# Fitting a nanobody to a bacterial PKD domain

How does a binder grip a surface built largely from β-strands? Strands offer backbone groups and small side chains to rest against, but here these lie among charged and polar residues, which are costly to strip of water without a suitable partner. Our target is a bacterial PKD domain-containing protein, and our binder is a nanobody. Every structure and binding effect discussed here is computed, not measured.

Target sequence: MSFEIAGPSRIDAGGSFTWVAFAFGGSGAYQYRWEVTRHAGQQPTTGSERSLSLHVLETDGDLALRLTVTSDNQSRVQSFGVRNCIGGCN

Starting nanobody: QVQLVESGGGLVQAGGSLRLSCAASRRIPSSYFVAWFRQAPGKEREFVAKIFWAFGDTTYGDSVKGRFTISRDNAEYLVYLQMDSLKPEDTAVYYCAAKSSGPGATSPEAYEYWGQGTQVTVSS

Modelled complex:
């Protein structure tokens, strides 16, 4: 079983954004667990859908996503970094 | 832009240990992957290890699993590579590299920032 995360790796304007899991193999039935952290010191939030939607503000800082996909009691984990460039990137 | 500087290379006998350091010019943001690559003479750069900054997740190349450990400093400026049970085949220039966003990668082409490299020589 494998999967990929599709979605922006860079955000240039405030708004709502979506990341989607594309999973292949295994049983064909998948369970999703997203973990999201914003700028340093924030507690992660979670999601259980195939897609993750977040509203992003300039002050949120960079985003870190981690997705666990499970099929037939086998799990794979991937991380995905998102640069917050709403106020410009240095 | 981040600048990276490796240190800690040198000559060591087979079976020995070395610890490499990679210093960043700024606090490493949470979206970053940091990796070690190595290049032996006449060969292409080979993936050694990577760490995702925000969660600390690590991945290792097959040739170094169980012998090498990548870690990061709490101050968020330093990345380490602890190399144990060294073999002559580990002789290479070791490079620290970073990519600022997106998925993890084991291909050198995915990495945006590179250090100058530090030589590790393992004698038989």

Numbering runs sequentially along each chain, without an antibody scheme. All mutations are in the nanobody, whose binding loops are CDR1, CDR2 and CDR3.

## 1. Position 101 in CDR3

Is the interaction likely to be reinforced by Ser101→Ala? No, it is likely left as is. Alanine gives up a hydrogen bond to the backbone of target Ser9 but still rests against target Ser9 and Arg83, while binder Phe55 picks up target Pro44. The hydroxyl appears dispensable. The starting design remains the running best.

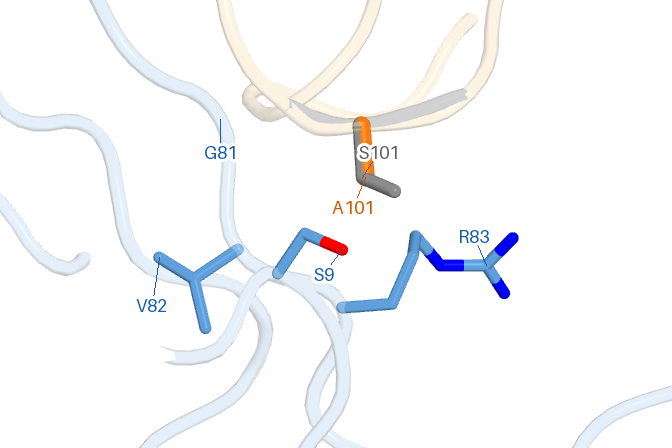
Ser101→Ala near target Ser9 and Arg83, with the old side chain gray, the new one orange and target residues blue. These views use one predicted model apiece and draw its polar contacts as dashes; the text goes by what most predictions agree on, which may be fewer bonds.

## 2. Position 31 in CDR1

Should we worry that Ser31→Gly might wreck binding? No, it is predicted to enhance it. Serine lies against target Asp62, Gly81 and Val82, whereas glycine only grazes target Leu63, Ala64 and Gly81. However, binder Ser30 gains a hydrogen bond to the backbone of target Arg38, and binder Phe55 reaches target Pro44. Removing the side chain may let the loop settle. This variant becomes the running best.

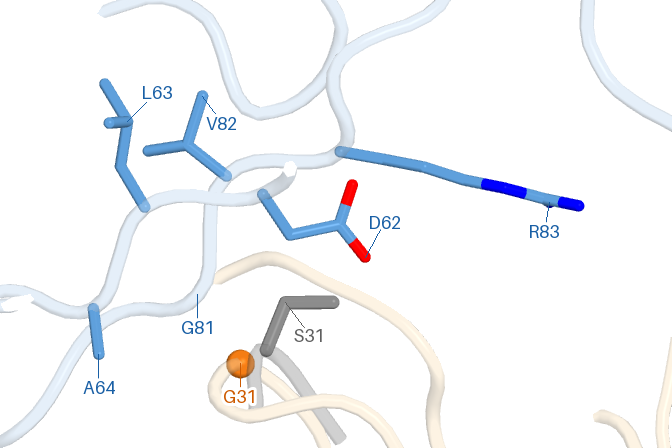
Ser31→Gly near target Asp62, Leu63, Ala64 and Gly81.

## 3. Positions 52 and 55 in CDR2

What should we expect from Phe52→Asn with Phe55→Gln? Binding is likely to be severely impaired. In the running best, Phe52 covers target Ala64, Ser79, Phe80 and Gly81, and Phe55 covers target Glu35, Thr37, Pro44, Ala64, Leu65 and Arg66. With amides in their place, no reliable bound arrangement emerges. Lost nonpolar surface is a plausible cause, though we cannot divide the blame. Both rings stay.

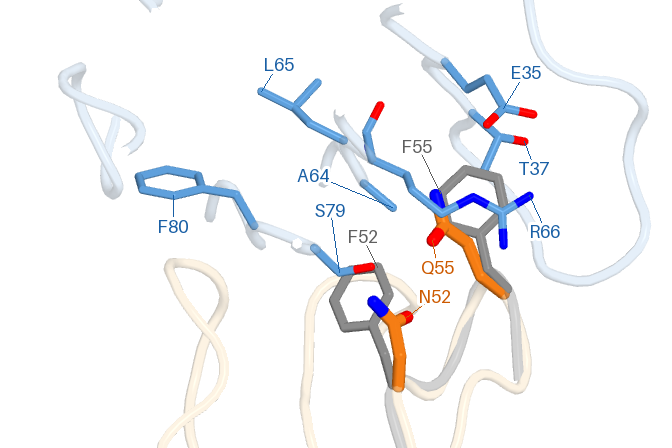
Phe52→Asn and Phe55→Gln laid onto the earlier design's pose, near target Thr37, Ala64, Arg66 and Phe80.

## 4. Position 57 in CDR2

Will the target be bound less tightly after Asp57→Glu? Yes, far less tightly, the prediction says. Both acids touch target Arg66, form a salt bridge with it and hydrogen-bond to target Ser79, so the contacts do not explain the drop. Perhaps the longer chain must strain to reach the same partners. We keep aspartate.

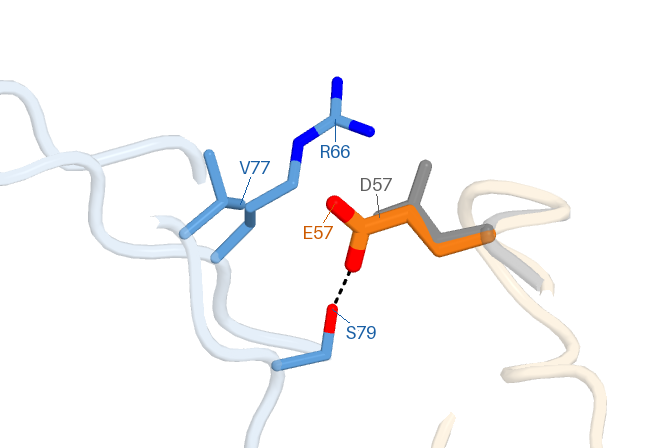
Asp57→Glu near target Arg66 and Ser79.

## 5. Position 103 in CDR3

Is Pro103→Arg likely to strengthen the interaction? No, little change is expected. Proline leans on target Phe80. Arginine trades that for a salt bridge to target Glu4 and a hydrogen bond to the backbone of target Ile5. Such polar links compete with water and may only repay the lost packing. Proline stays.

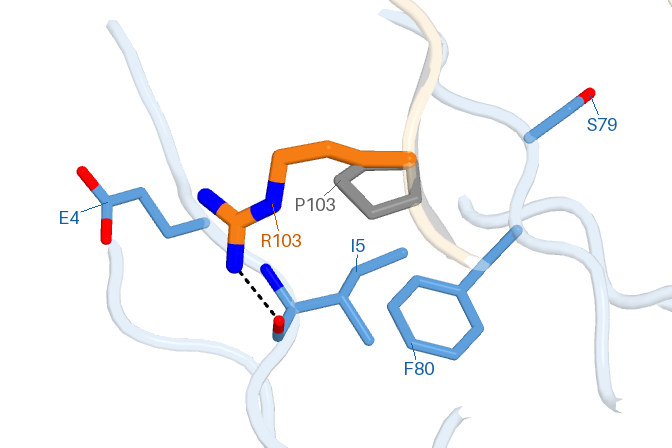
Pro103→Arg near target Glu4, Ile5 and Phe80.

## 6. Position 54 in CDR2

Is there reason to fear Ala54→His? Yes, binding is predicted to worsen greatly. Alanine merely brushes target Thr37, Ala40, Gly41 and Ala64, while histidine presses on Thr37 and Ala64 and hydrogen-bonds to Thr37. But binder Ser30 loses its bond to target Arg38, and binder Phe55 loses target Thr37 and Pro44. The ring may be unsettling its neighbours. The variant is set aside.

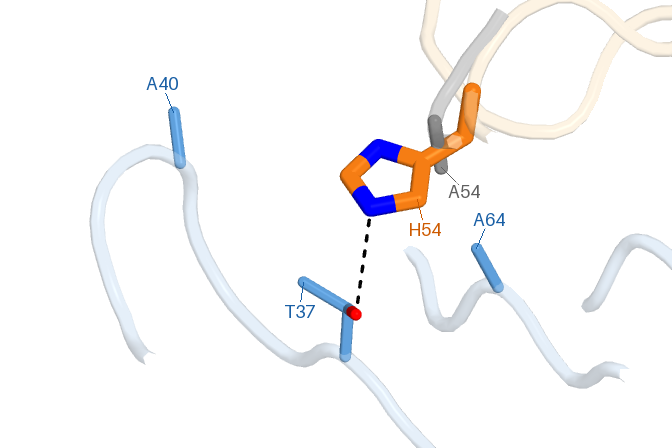
Ala54→His near target Thr37, Ala40 and Ala64.

## 7. Position 55 in CDR2

How should Phe55→Ile compare with the running best? Binding is likely to be much weaker. Phenylalanine spans the target from Glu35 and Thr37 across to Arg66, and with isoleucine the complex cannot be placed with confidence. Hydrophobicity alone seems insufficient: a short, branched chain probably cannot cover what a flat ring does. Phe55 stays.

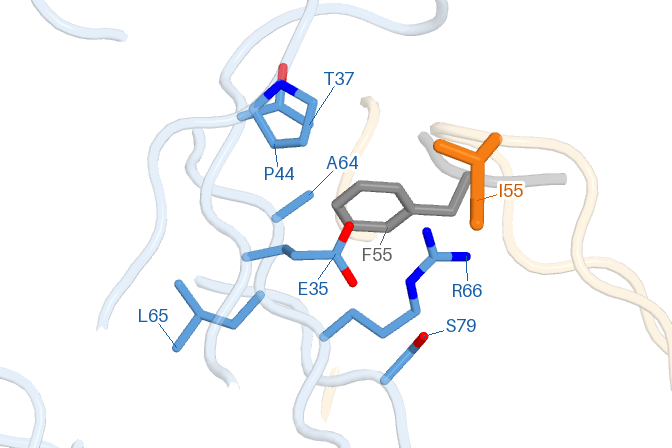
Phe55→Ile laid onto the earlier design's pose, near target Glu35, Thr37, Ala64 and Arg66.

## 8. Positions 30 and 54 in CDR1 and CDR2

Will Ser30→Ile with Ala54→His loosen the hold on the target? No, the predicted hold is tighter. Isoleucine replaces serine's bond to the target Arg38 backbone with packing on target Asp62, Leu63 and Ala64. Histidine again bonds to target Thr37 and touches Ala64. Binder Phe55 again loses target Thr37 and Pro44, and binder Asp57 stops packing against target Arg66.

Since histidine alone fared badly, Ile30 makes the difference, perhaps by supplying a nonpolar anchor beside it. Whether histidine now helps is unknown, because Ile30 is never tested without it. Both mutations enter the running best.

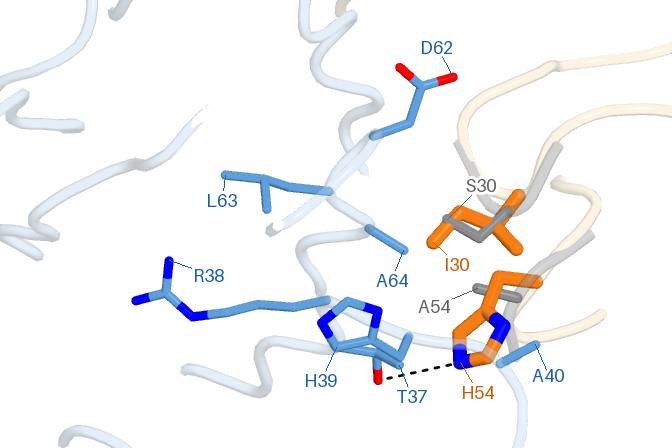
Ser30→Ile and Ala54→His near target Thr37, Asp62, Leu63 and Ala64.

## 9. Position 103 in CDR3

Is Pro103→Arg likely to reinforce binding in this new setting? No, it likely leaves it about the same. This time arginine keeps proline's contact with target Phe80 while pairing with target Glu4, and binder Ile30 gains target His39. Immobilizing a flexible side chain may cost what the salt bridge earns. We retain proline.

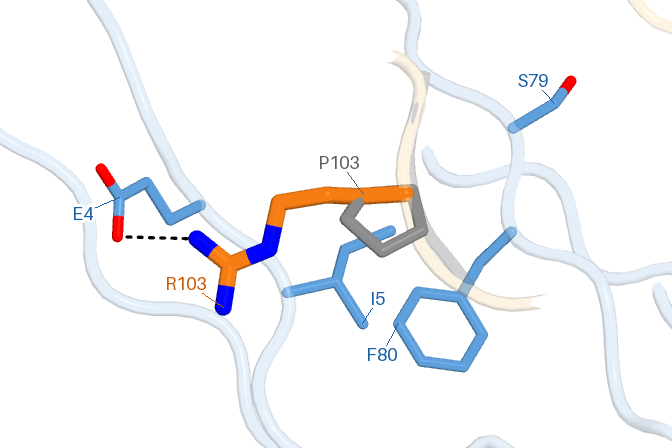
Pro103→Arg near target Glu4 and Phe80.

## 10. Positions 52 and 57 in CDR2

Might Phe52→Tyr with Asp57→Ser damage binding? Yes, a large decline is predicted. The pair adds a hydroxyl to the ring lying over target Ala64 and Phe80, and shortens the residue that hydrogen-bonds to target Ser79. No trustworthy pose results, so either change could be responsible. Neither is kept.

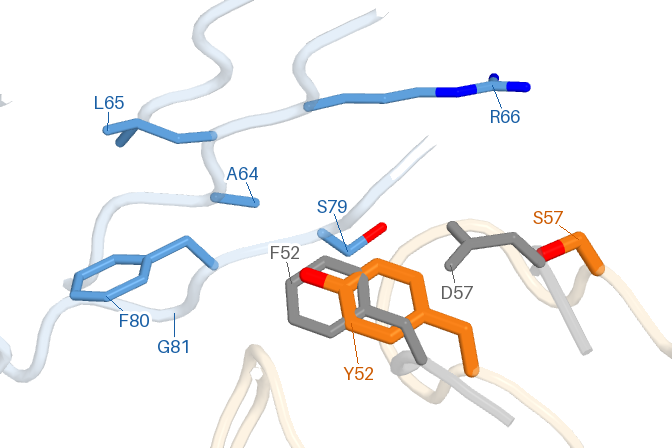
Phe52→Tyr and Asp57→Ser near target Ala64, Arg66, Ser79 and Phe80.

## 11. Position 101 in CDR3

What is the expected effect of Ser101→Met? Binding is likely impaired. Serine now touches only target Ser9, and methionine extends to target Arg10 and Arg83 as well. A long nonpolar chain may be poor company for these charged groups, which prefer water. Serine stays.

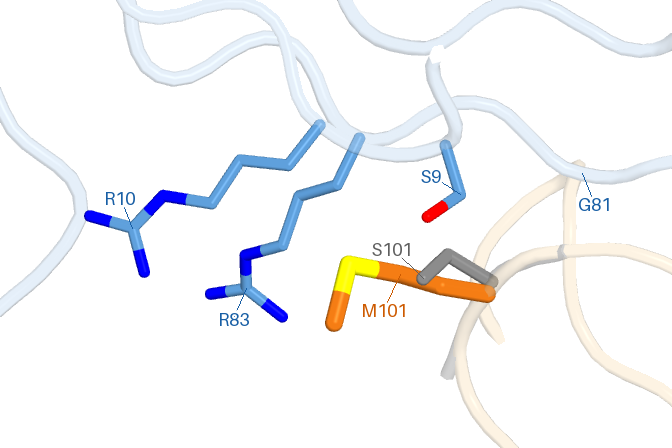
Ser101→Met near target Ser9, Arg10 and Arg83.

## 12. Positions 101 and 103 in CDR3

Will binding be less tight after Ser101→Val with Pro103→Arg? Yes, much less tight in the model. Valine adds target Arg83 to the Ser9 contact. Arginine keeps target Phe80 and bonds to the target Ile5 backbone, without the Glu4 salt bridge. Arginine alone was neutral, so suspicion falls on branched valine or on the combination. The running best stands.

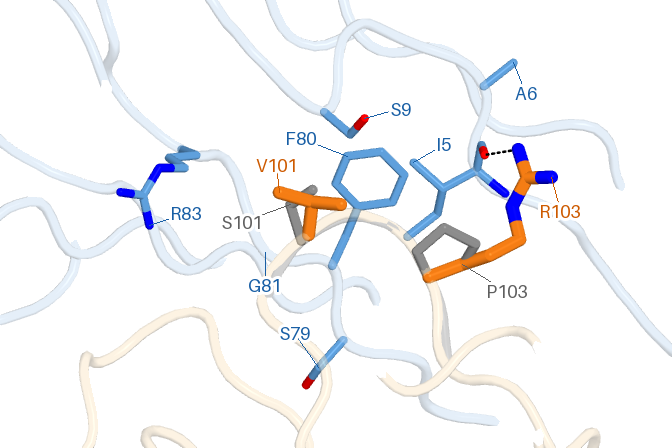
Ser101→Val and Pro103→Arg near target Ile5, Ser9, Phe80 and Arg83.

## 13. Position 34 in CDR1

Is the interaction likely to be reinforced by Val34→Met? Yes, it likely is. Neither residue makes lasting contact with the target, so the interface offers no explanation. This position usually points into a nanobody's core, where methionine might support the loops better. We carry it forward as the running best.

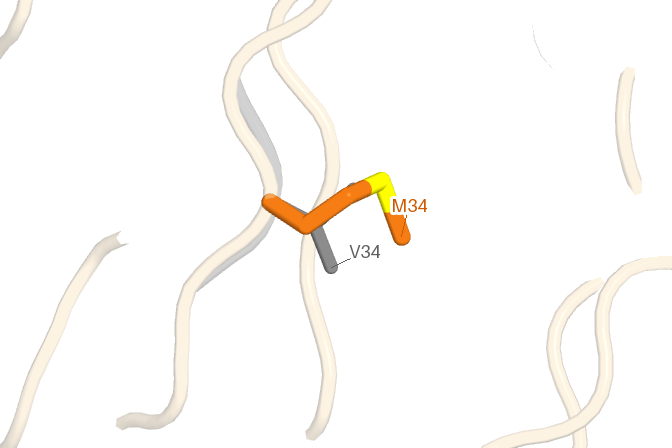
Val34→Met, with no target residue close enough to be drawn.

## 14. Positions 52 and 55 in CDR2

Should Phe52→Trp with Phe55→Tyr concern us? Yes, binding is predicted to suffer badly. The phenylalanines flank target Ala64, with Phe52 reaching target Phe80 and Phe55 reaching target Arg66. The larger rings yield no dependable complex. Staying aromatic is apparently not enough, though the pair does not tell us which ring misfits. Both mutations are dropped.

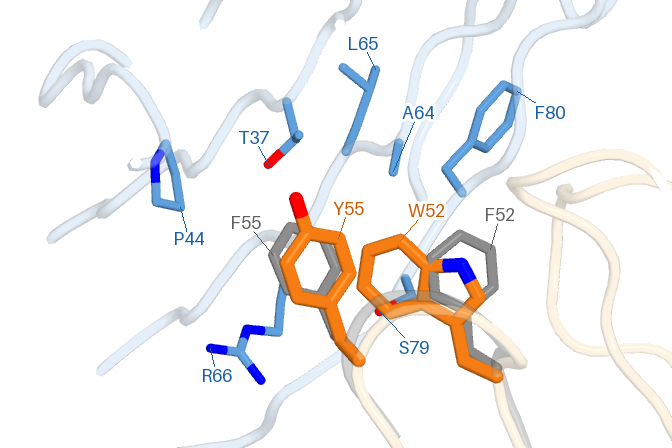
Phe52→Trp and Phe55→Tyr laid onto the earlier design's pose, near target Ala64, Arg66 and Phe80.

## 15. Position 52 in CDR2

How is Phe52→Tyr alone expected to fare? Binding is likely far poorer. Tyrosine keeps the contacts with target Ala64, Ser79, Phe80 and Gly81 and adds a hydrogen bond to the Phe80 backbone, so the contacts give no clear reason. Burying the hydroxyl may cost more than that bond returns. Phenylalanine stays.

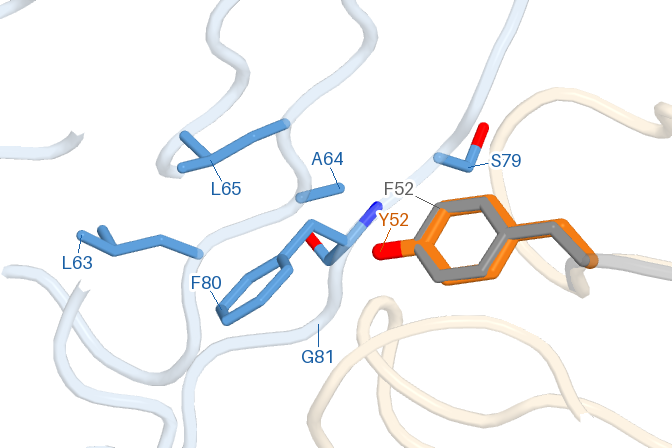
Phe52→Tyr near target Ala64, Ser79, Phe80 and Gly81.

## 16. Positions 101 and 103 in CDR3

Will the target be held less tightly after Ser101→Tyr with Pro103→Leu? Yes, the computed binding weakens. Tyrosine leaves target Ser9 for Asp62, Gly81, Val82 and Arg83, hydrogen-bonding to Asp62. Leucine adds target Ile5 and Gln78 to Phe80. Meanwhile binder Ile30 swaps target Leu63 for Arg38, and binder Lys99 nears the like charge of target Arg83. Repulsion and displacement may outweigh the gains, but neither mutation is isolated. We keep neither.

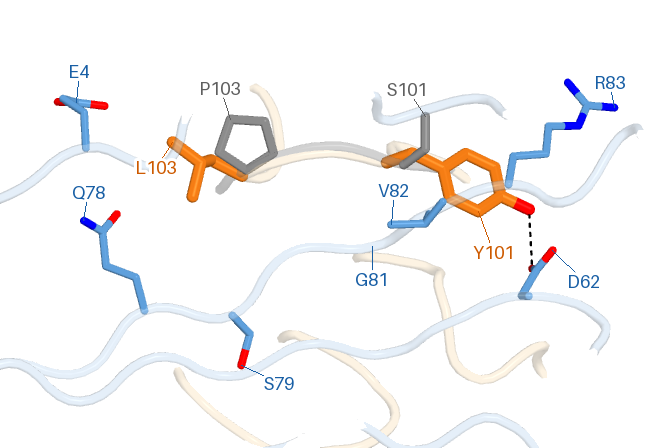
Ser101→Tyr and Pro103→Leu near target Asp62, Gln78, Phe80 and Arg83.

## 17. Position 30 in CDR1

Is Ile30→Gln likely to strengthen the interaction? No, it likely undermines it. Isoleucine nestles among target Thr37, Ala40, Asp62, Leu63 and Ala64. Glutamine keeps only the Ala64 packing and hydrogen-bonds to the backbones of target Thr37, Arg38 and Asp62. Those bonds seem a poor exchange for a snug nonpolar fit. Isoleucine stays.

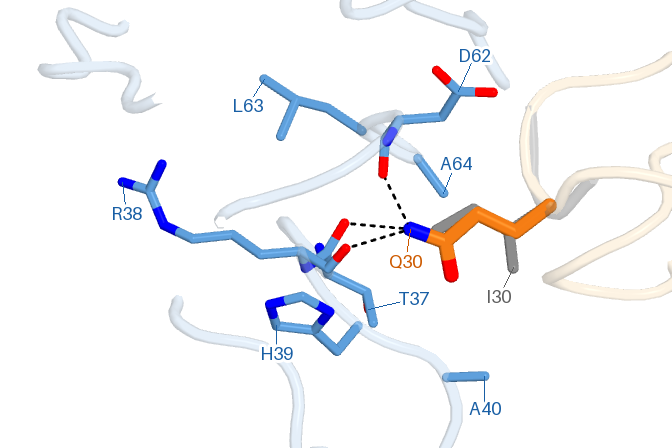
Ile30→Gln near target Thr37, Arg38, Asp62 and Ala64.

## 18. Position 52 in CDR2

Need we worry about Phe52→Asn by itself? Yes, binding is predicted to worsen. Asparagine retains target Ser79 but loses Ala64, Phe80 and Gly81, and a regained salt bridge between binder Asp57 and target Arg66 does not appear to compensate. The drop is milder than with tyrosine, suggesting that underfilling this spot costs less than crowding it. Phe52 stays.

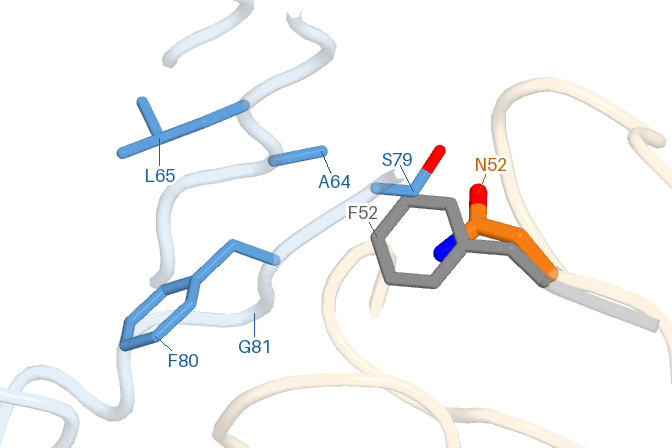
Phe52→Asn near target Ala64, Ser79, Phe80 and Gly81.

## 19. Position 30 in CDR1

What outcome should we expect from Ile30→Tyr? Binding is likely to be heavily impaired. Tyrosine touches only target Thr37, giving up isoleucine's contacts with target Ala40, Asp62, Leu63 and Ala64. The ring is probably too large for the recess. The running best is unchanged.

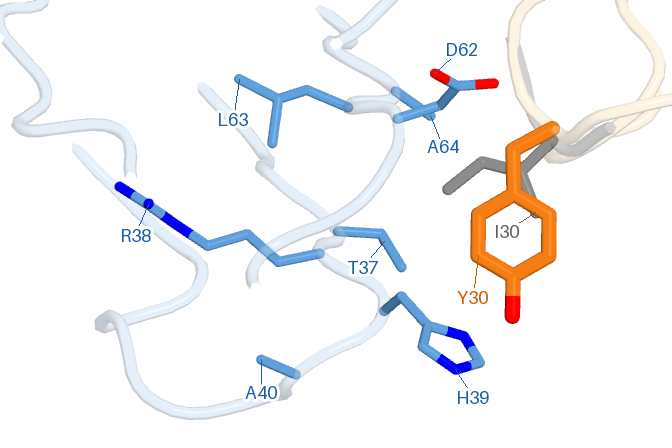
Ile30→Tyr near target Thr37, Ala40, Asp62, Leu63 and Ala64.

## What does this target want?

The best design is variant 13, carrying Ser30→Ile, Ser31→Gly, Val34→Met and Ala54→His. It is predicted to bind far better than the starting nanobody, with a confidently modelled interface.

Final nanobody: QVQLVESGGGLVQAGGSLRLSCAASRRIPIGYFMAWFRQAPGKEREFVAKIFWHFGDTTYGDSVKGRFTISRDNAEYLVYLQMDSLKPEDTAVYYCAAKSSGPGATSPEAYEYWGQGTQVTVSS

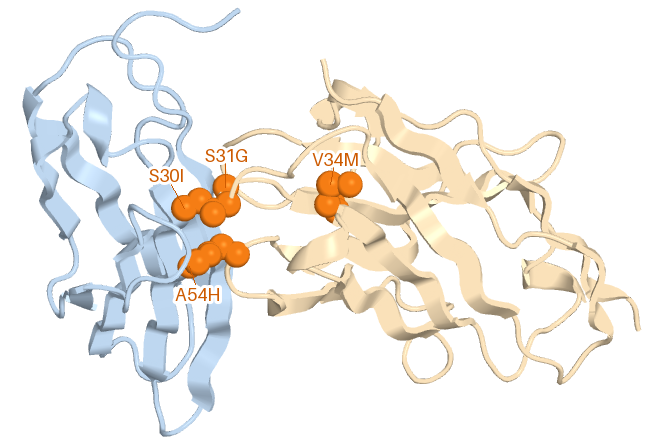
The whole final complex, with the target pale blue, the binder pale orange and side chains that differ from the start as orange spheres.

The predictions favor closely fitted nonpolar side chains around target Ala64. That means phenylalanine at binder position 52, reaching target Phe80, phenylalanine at 55, reaching target Arg66, and compact isoleucine at 30, against target Leu63. His54 bonds to target Thr37 but is acceptable only alongside Ile30 in these variants. Glycine is preferred at 31 and, away from the interface, methionine at 34.

Around this centre, the predictions favor aspartate at 57, bonding to target Ser79, and a small residue at 101. Binder Phe33 also rests on target Ser79, and binder Gly102 pairs backbones with target Gly81, though neither is varied. Position 103 accepts proline or arginine.

They disfavor polar or oversized replacements at 30 and 52, a branched chain at 55, a longer acid at 57 and bulk at 101. On this surface, an extra hydrogen bond or salt bridge is not enough by itself to improve predicted binding.